The target is a DUF1871 family protein from Desertihabitans.

Target sequence: MVRISATPPGRGPAQQIVRAGLQRWDPIGSIRAGGPADEYDDLVEPVLETAASGAGAETLGSALRQVLRSDYGLSRPEGECVDVARDVLEGLHAGRHLPPPGTTEPAPEDSGTGFVRG

Starting nanobody, numbered sequentially rather than by an antibody scheme: QVQLQESGGGLVQAGGSLRLSCAASGITFKNAFRAWYRQTPGKQRERIAIIAANGNIRYVDSVKGRFTISRDDAKNTMYLQMNSLIPEDTAVYYCNLVNGQAPPNEVFWGRGTQVTVSS

Here is the predicted structure of the unmutated complex.
Amino acid sequence: MVRISATPPGRGPAQQIVRAGLQRWDPIGSIRAGGPADEYDDLVEPVLETAASGAGAETLGSALRQVLRSDYGLSRPEGECVDVARDVLEGLHAGRHLPPPGTTEPAPEDSGTGFVRG
Amino acid sequence: QVQLQESGGGLVQAGGSLRLSCAASGITFKNAFRAWYRQTPGKQRERIAIIAANGNIRYVDSVKGRFTISRDDAKNTMYLQMNSLIPEDTAVYYCNLVNGQAPPNEVFWGRGTQVTVSS
């Protein structure tokens, strides 16, 4: 399960990329119907942590699909969830927040400087 | 025609309690996402409590332990029991229902009910 406590996400560029991707997706439809922009903020850190552990689009997409089912009781096609995951991962790679594709080693947790340990 | 009607709002002294109701017509709550939101002037609506279609319940930290969301599927109604009210709880409270059985999702809002908590 991807969802954890209602901790506000960090303000870093990686968190912003994930947040924007979830907002664009808006799987509940709440944002486009007048709901708050922070509707999915509880998912930002879990999604980023999953991406940082080396998950690919299929794995992250399946996690998104599961969270929708468990937290909201909503069914979305797996391909849609995978496409959202791919878009988020591409943004994170473009911003250099993840190792290059094809690397099996996950990004270091909480390194602070990115390359100090590596 | 789907309608959501909130009731139970009003003026209450700090420390008091209110119970809000949201009755739905034209759509069945069962297997729907349901939530309470609130809005103070000049701010976005804040989602404060959820009952997911599978029955899972979640609250934001500011209301945990004080508010209880519940439902009565036979009456097609959901509730928000609000205890230990504080002035910061003053807001218009909206019920929200999302039917996501088949895309695209249908999202419905009530007209809102005012809750005012005086010190």

Every structure and binding outcome here is a computed prediction, and none has been measured in the lab.

## Mutant 1: F33S+N54R

Is F33S+N54R likely to reinforce the interaction with the target? No, it is predicted to undermine it. In the starting design, our current lead, CDR1's F33 packs against target I28 and Y72, while CDR2's N54 hydrogen-bonds to the backbone of target R69. The mutant has no reliable pose. Losing the aromatic ring could be responsible, as could placing one arginine near another.

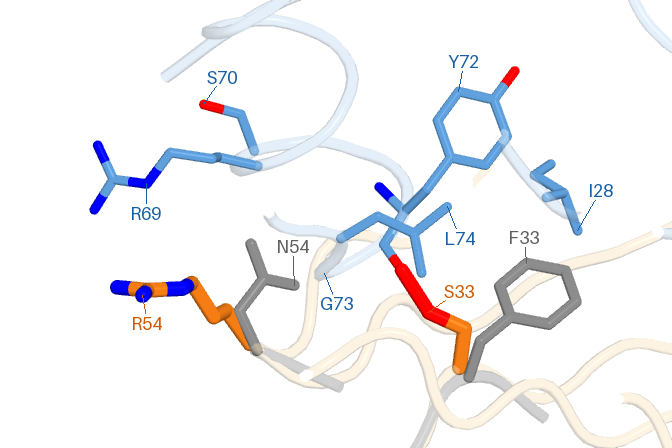
F33S+N54R near target I28, R69 and Y72, with old side chains gray, new ones orange and target residues blue. Here and below, any dashes link polar atoms that lie close in one sampled model; the text goes by what most predictions agree on, which may be fewer bonds.

## Mutant 2: N54D

Does N54D strengthen binding? No, predicted binding gets weaker, and the model cannot place the binder with confidence. Aspartate is about the size of asparagine, but it is charged and its side chain cannot donate a hydrogen bond. That may make it a poor partner for the backbone at target R69.

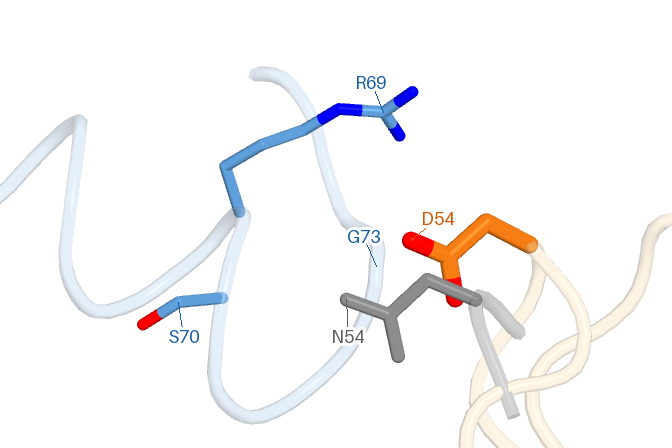
N54D beside target R69, S70 and G73.

## Mutant 3: A53T+N105R

Does A53T+N105R help, hurt or make no difference? It hurts predicted binding. Binder A53 rests on target G73. N105, in CDR3, hydrogen-bonds to the backbone of target P27 and I28 and to R76. The mutant's pose is uncertain, but a long, positive arginine seems ill suited to replacing a compact amide next to R76.

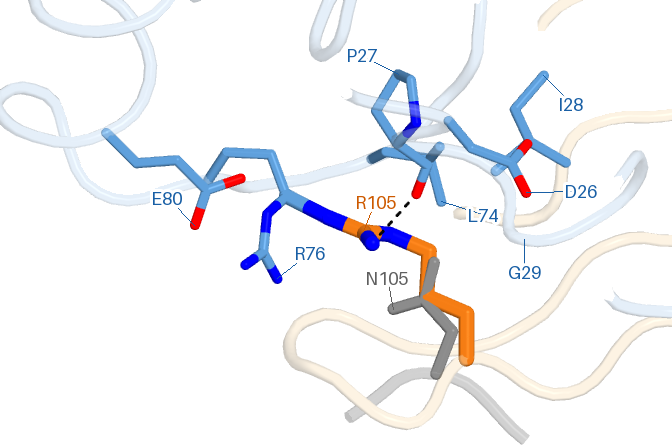
N105R among target P27, I28 and R76.

## Mutant 4: V98G

Is V98G a gain-of-affinity mutation? No, it reduces predicted affinity. V98 in CDR3 packs against target I28, and the glycine mutant finds no convincing pose. Removing the side chain probably costs that hydrophobic contact and may also loosen the base of the loop.

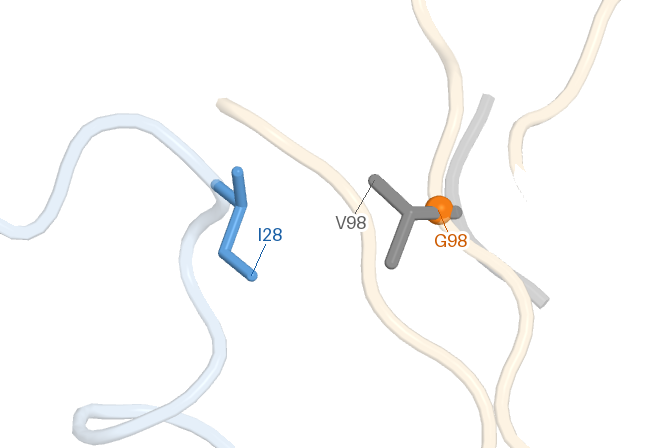
V98G next to target I28.

## Mutant 5: G100L+N105R

Is G100L+N105R harmful or helpful? Harmful, the prediction suggests. Binder G100 only grazes target L74 and S75, and without a dependable pose we cannot tell whether leucine fits there. N105R has now appeared in two weaker mutants, which casts suspicion on disturbing the asparagine's hydrogen bonds.

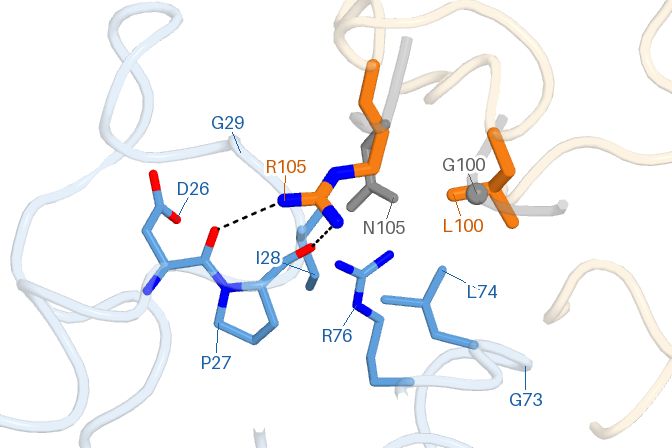
G100L+N105R near target P27, I28, L74 and R76.

## Mutant 6: G100W+V107N

Is G100W+V107N likely to reinforce the interaction? No, the model expects a weaker one and settles on no clear arrangement. Binder V107 lies against target G29 and A33, a nonpolar patch that may offer asparagine little. Tryptophan also adds considerable bulk near target L74, so either mutation could be the cause.

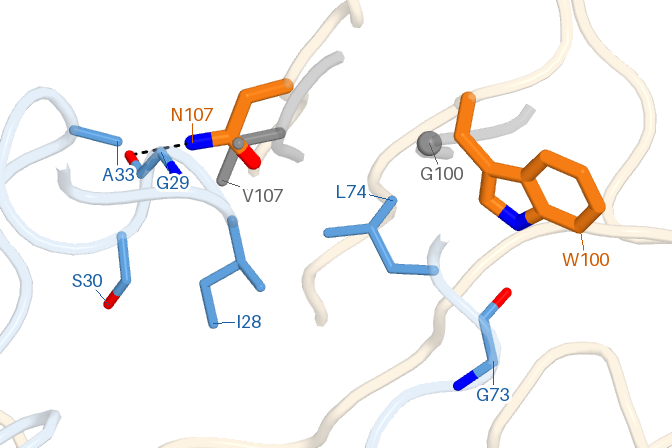
G100W+V107N near target G29, A33 and L74.

## Mutant 7: V98K

Does V98K strengthen binding? No, computed binding weakens, and the pose becomes unreliable. Lysine brings a charge to where valine meets target I28. Taken with V98G, this suggests that binder position 98 needs a hydrophobic side chain.

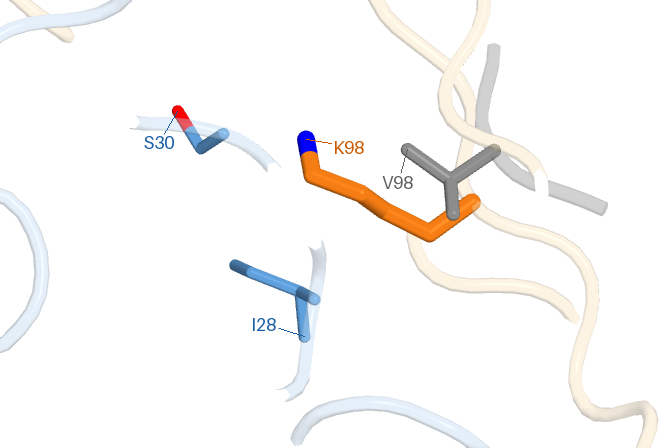
V98K beside target I28 and S30.

## Mutant 8: A53T

Is A53T a help, a hindrance or neutral? Neutral, by prediction. Threonine keeps alanine's packing on target G73 and adds hydrogen bonds to the backbone of Y72 and G73, while binder R47 gains contact with target Y72. These extra contacts bring no clear benefit, so the current lead stays. The result does point to N105R as the likely problem in mutant 3.

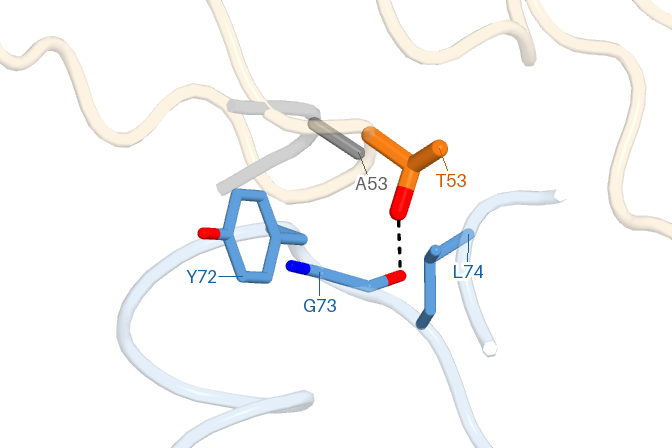
A53T against target Y72, G73 and L74.

## Mutant 9: A53V+G100T

Is A53V+G100T a gain-of-affinity pair? No, predicted affinity is about unchanged. Valine still packs on target G73 and forms a main-chain hydrogen bond with Y72. Threonine packs against target L74, which glycine only brushed. Both branched side chains seem to be accommodated, but neither is carried forward.

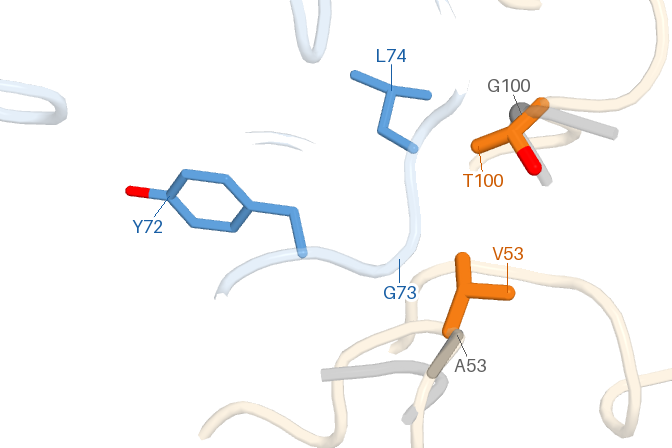
A53V+G100T along target Y72, G73 and L74.

## Mutant 10: G100S+V107I

Is G100S+V107I harmful or helpful? Apparently harmful to predicted binding, with no trustworthy pose. Both changes are modest, and the preceding mutant tolerates threonine at binder position 100. Isoleucine may therefore crowd target G29 and A33, where valine fits, though V107I is not tested alone.

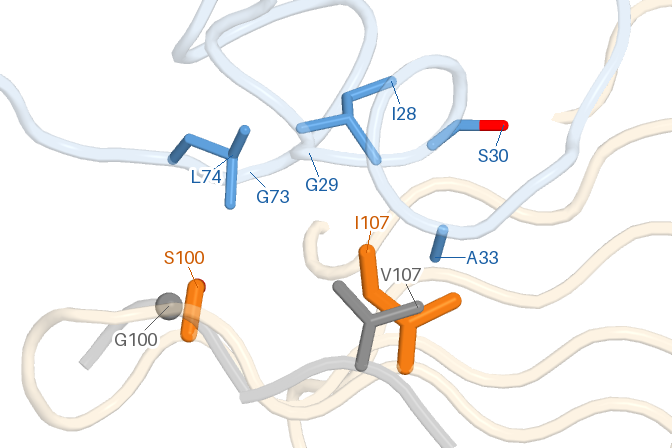
G100S+V107I near target G29, A33 and L74.

## Mutant 11: N54Q

Is N54Q likely to reinforce the interaction? No, the prediction leaves it much as it is. The longer glutamine gives up the hydrogen bond to the backbone of target R69 and only skims R69 and G73. That bond thus looks dispensable, and the trouble with N54D may lie more in its charge. The current lead keeps N54.

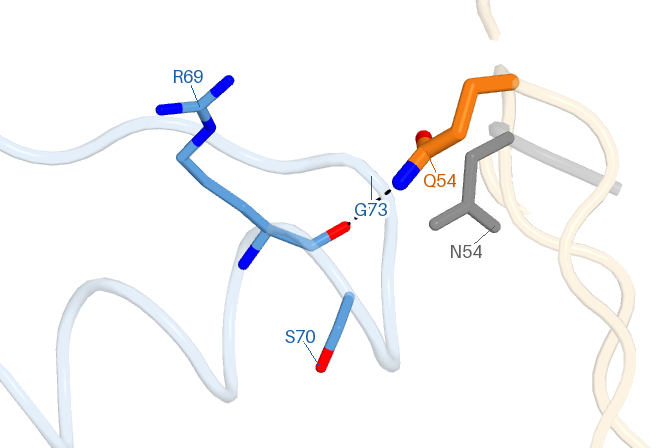
N54Q beside target R69, S70 and G73.

## Mutant 12: N54Y+V107H

Does N54Y+V107H strengthen binding? No, modelled binding gets weaker, and the binder's placement is doubtful. Rings replace smaller side chains at two sites, one by target R69 and the other against G29 and A33. Crowding is plausible at either, and the pair does not separate them.

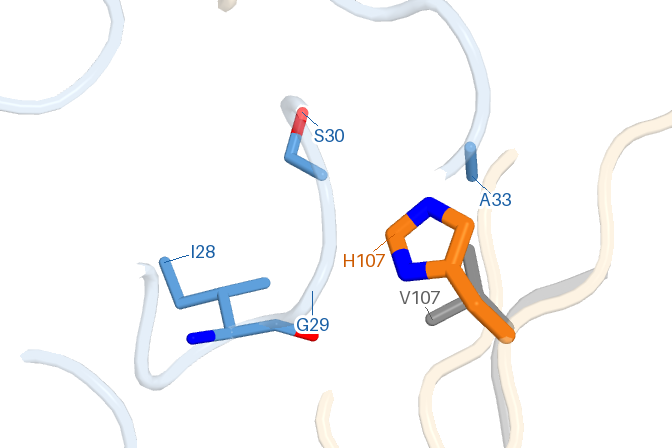
V107H near target I28, G29 and A33.

## Mutant 13: A52Y+A53I

Does A52Y+A53I help, hurt or do neither? It helps predicted binding greatly, and this mutant becomes the current lead. Binder A52 packs only on target Y72, whereas tyrosine also reaches I28 and hydrogen-bonds to E39. Its ring suits the hydrophobic patch, and its hydroxyl suits the neighbouring acid. I53 keeps the packing on target G73 and adds a main-chain hydrogen bond with Y72.

The pose shifts as well. Binder F33 gains target L74, and binder R47 gains packing on target P36 and a hydrogen bond to S30. In exchange, binder Y37 leaves P36, V98 slips away from I28, and N54 loses its bond to R69. Y52's new contacts are an appealing explanation, but the gain belongs to the pair.

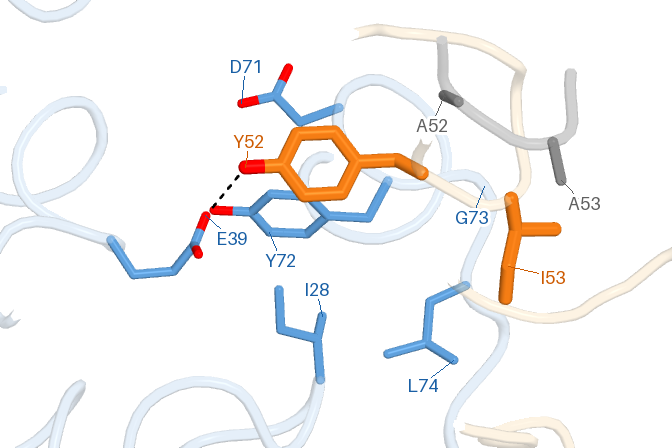
A52Y+A53I among target I28, E39, Y72 and G73.

## Mutant 14: P103V

Is P103V a gain-of-affinity mutation? No, computed affinity stays about level. Proline in CDR3 packs against target R76, while valine makes only glancing contact. The backbone of binder G100 picks up a hydrogen bond to R76, which may offset the loss. The current lead retains P103.

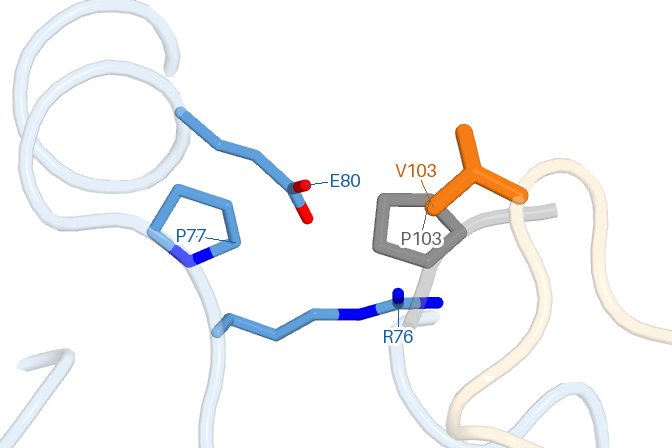
P103V near target R76, P77 and E80.

## Mutant 15: I53V

Is I53V harmful or helpful? Harmful, according to the model. Like isoleucine, valine packs on target G73 and makes the main-chain hydrogen bond with Y72, so the contacts do not explain the drop. Still, isoleucine's extra carbon appears to matter when the binder carries Y52.

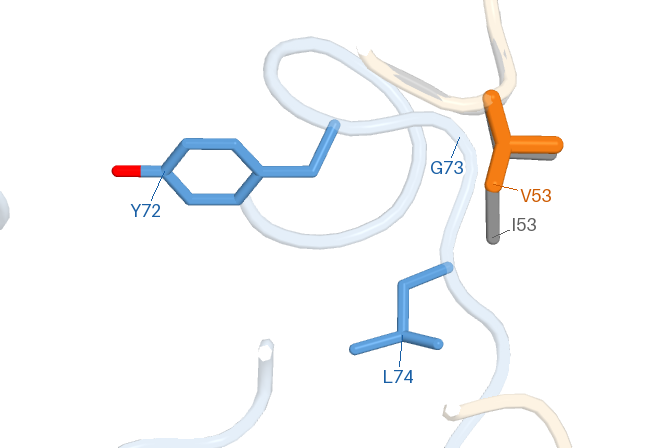
I53V against target Y72, G73 and L74.

## Mutant 16: I53V+N54A

Is I53V+N54A likely to reinforce the interaction? No, it is predicted to undermine it severely. In the current lead's shifted pose, N54 hydrogen-bonds to the backbone of target S70, D71 and Y72 and packs on Y72 and G73. Alanine merely brushes S70 and D71. V53 still packs here but loses its main-chain bond with Y72. The drop exceeds that of I53V alone, suggesting that N54 now helps anchor CDR2.

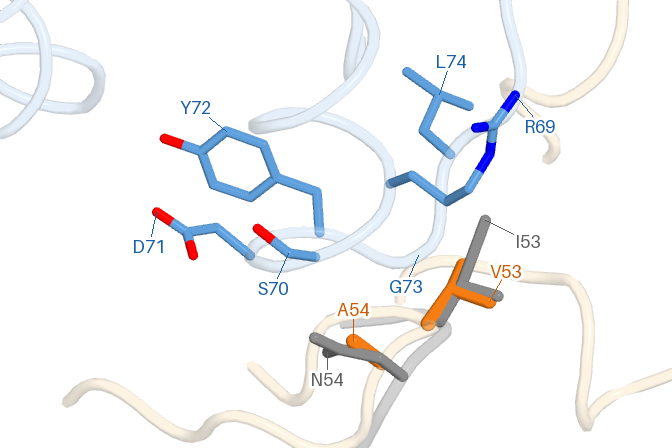
I53V+N54A along target S70, D71, Y72 and G73.

## Mutant 17: Y52N+N105M

Does Y52N+N105M strengthen binding? No, predicted binding gets far weaker, and no credible pose emerges. Asparagine is probably too short to span target I28, Y72 and E39 as Y52 does. Methionine lacks the amide with which N105 can bond to target R76 and the P27 backbone. With both sites changed, the loss cannot be apportioned.

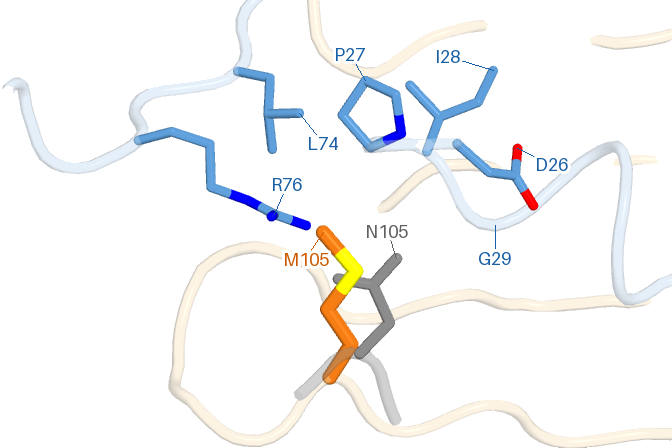
N105M near target P27, I28 and R76, with the mutant laid onto the earlier design's pose.

## Mutant 18: F33Y

Is F33Y a help, a hindrance or neutral? It is a major hindrance to predicted binding. Phenylalanine packs on target I28, Y72 and L74. Tyrosine keeps I28 and Y72 but loses L74, and binder N54 loses its main-chain bond with Y72. The added hydroxyl may fit poorly in this hydrophobic spot, nudging CDR2 out of position.

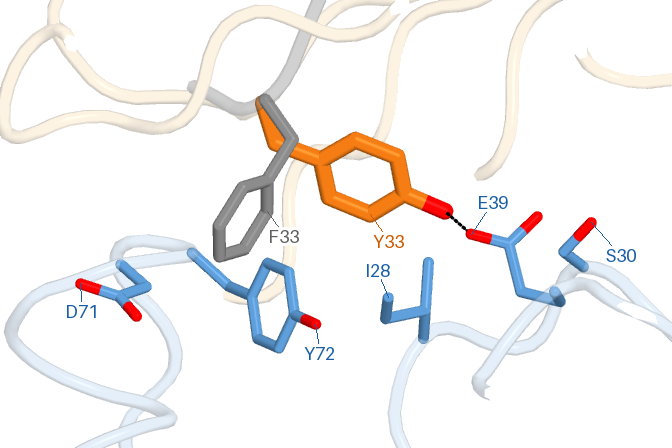
F33Y near target I28, E39 and Y72, with the old binder laid onto the new pose.

## Mutant 19: V98I

Is V98I a gain-of-affinity mutation? Yes, predicted affinity improves greatly, making this the current lead. Since the pose shift, valine has only grazed target I28. Isoleucine lightly touches I28, G29, S30 and A33. Binder N105 regains a hydrogen bond to the I28 backbone, while binder R47 loses its bond to S30. Such light contacts do not fully explain the gain, but a larger hydrophobic side chain may seat CDR3 better, consistent with the poor showing of glycine and lysine.

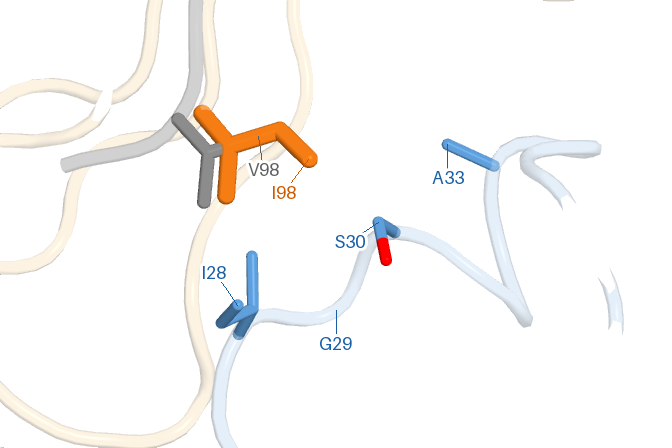
V98I beside target I28, G29, S30 and A33.

## What the target wants

The best design overall carries A52Y+A53I+V98I. It is predicted to bind far better than the starting nanobody, with a confidently modelled interface.

Final sequence: QVQLQESGGGLVQAGGSLRLSCAASGITFKNAFRAWYRQTPGKQRERIAIIYINGNIRYVDSVKGRFTISRDDAKNTMYLQMNSLIPEDTAVYYCNLINGQAPPNEVFWGRGTQVTVSS

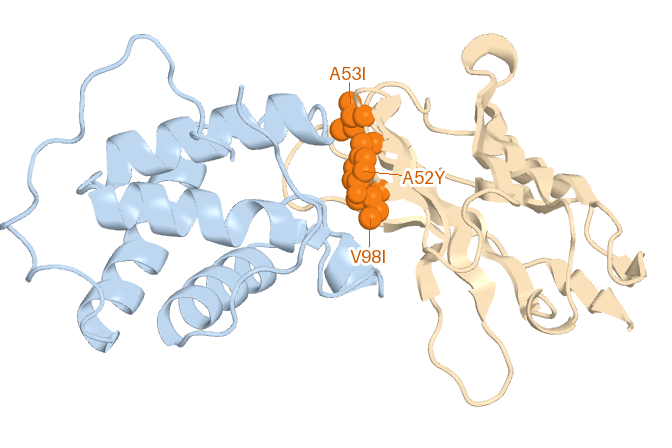
The final complex, with the target pale blue, the binder pale orange and the side chains that differ from the start shown as orange spheres.

The predictions favor aromatic cover for target I28 and Y72: phenylalanine at binder position 33, and tyrosine at 52, where the hydroxyl can reach target E39. Binder R47 and R58 also form salt bridges with E39, although neither is mutated here. Along the target's S70 to G73 stretch, the favored pairing is isoleucine at 53 for packing and asparagine at 54 for hydrogen bonding to the backbone.

In CDR3, the predictions favor hydrophobic isoleucine at 98 and the amide of N105, which links target R76 to the P27 and I28 backbone. Valine at 107, against target A33, also seems worth keeping, though its replacements all come paired with other mutations. Positions 100 and 103 show some tolerance but no gain.

The changes to avoid, on these predictions, are a hydroxyl on binder F33, a shorter side chain at 53 alongside Y52, aspartate or alanine at 54, glycine or lysine at 98, and probably arginine at 105.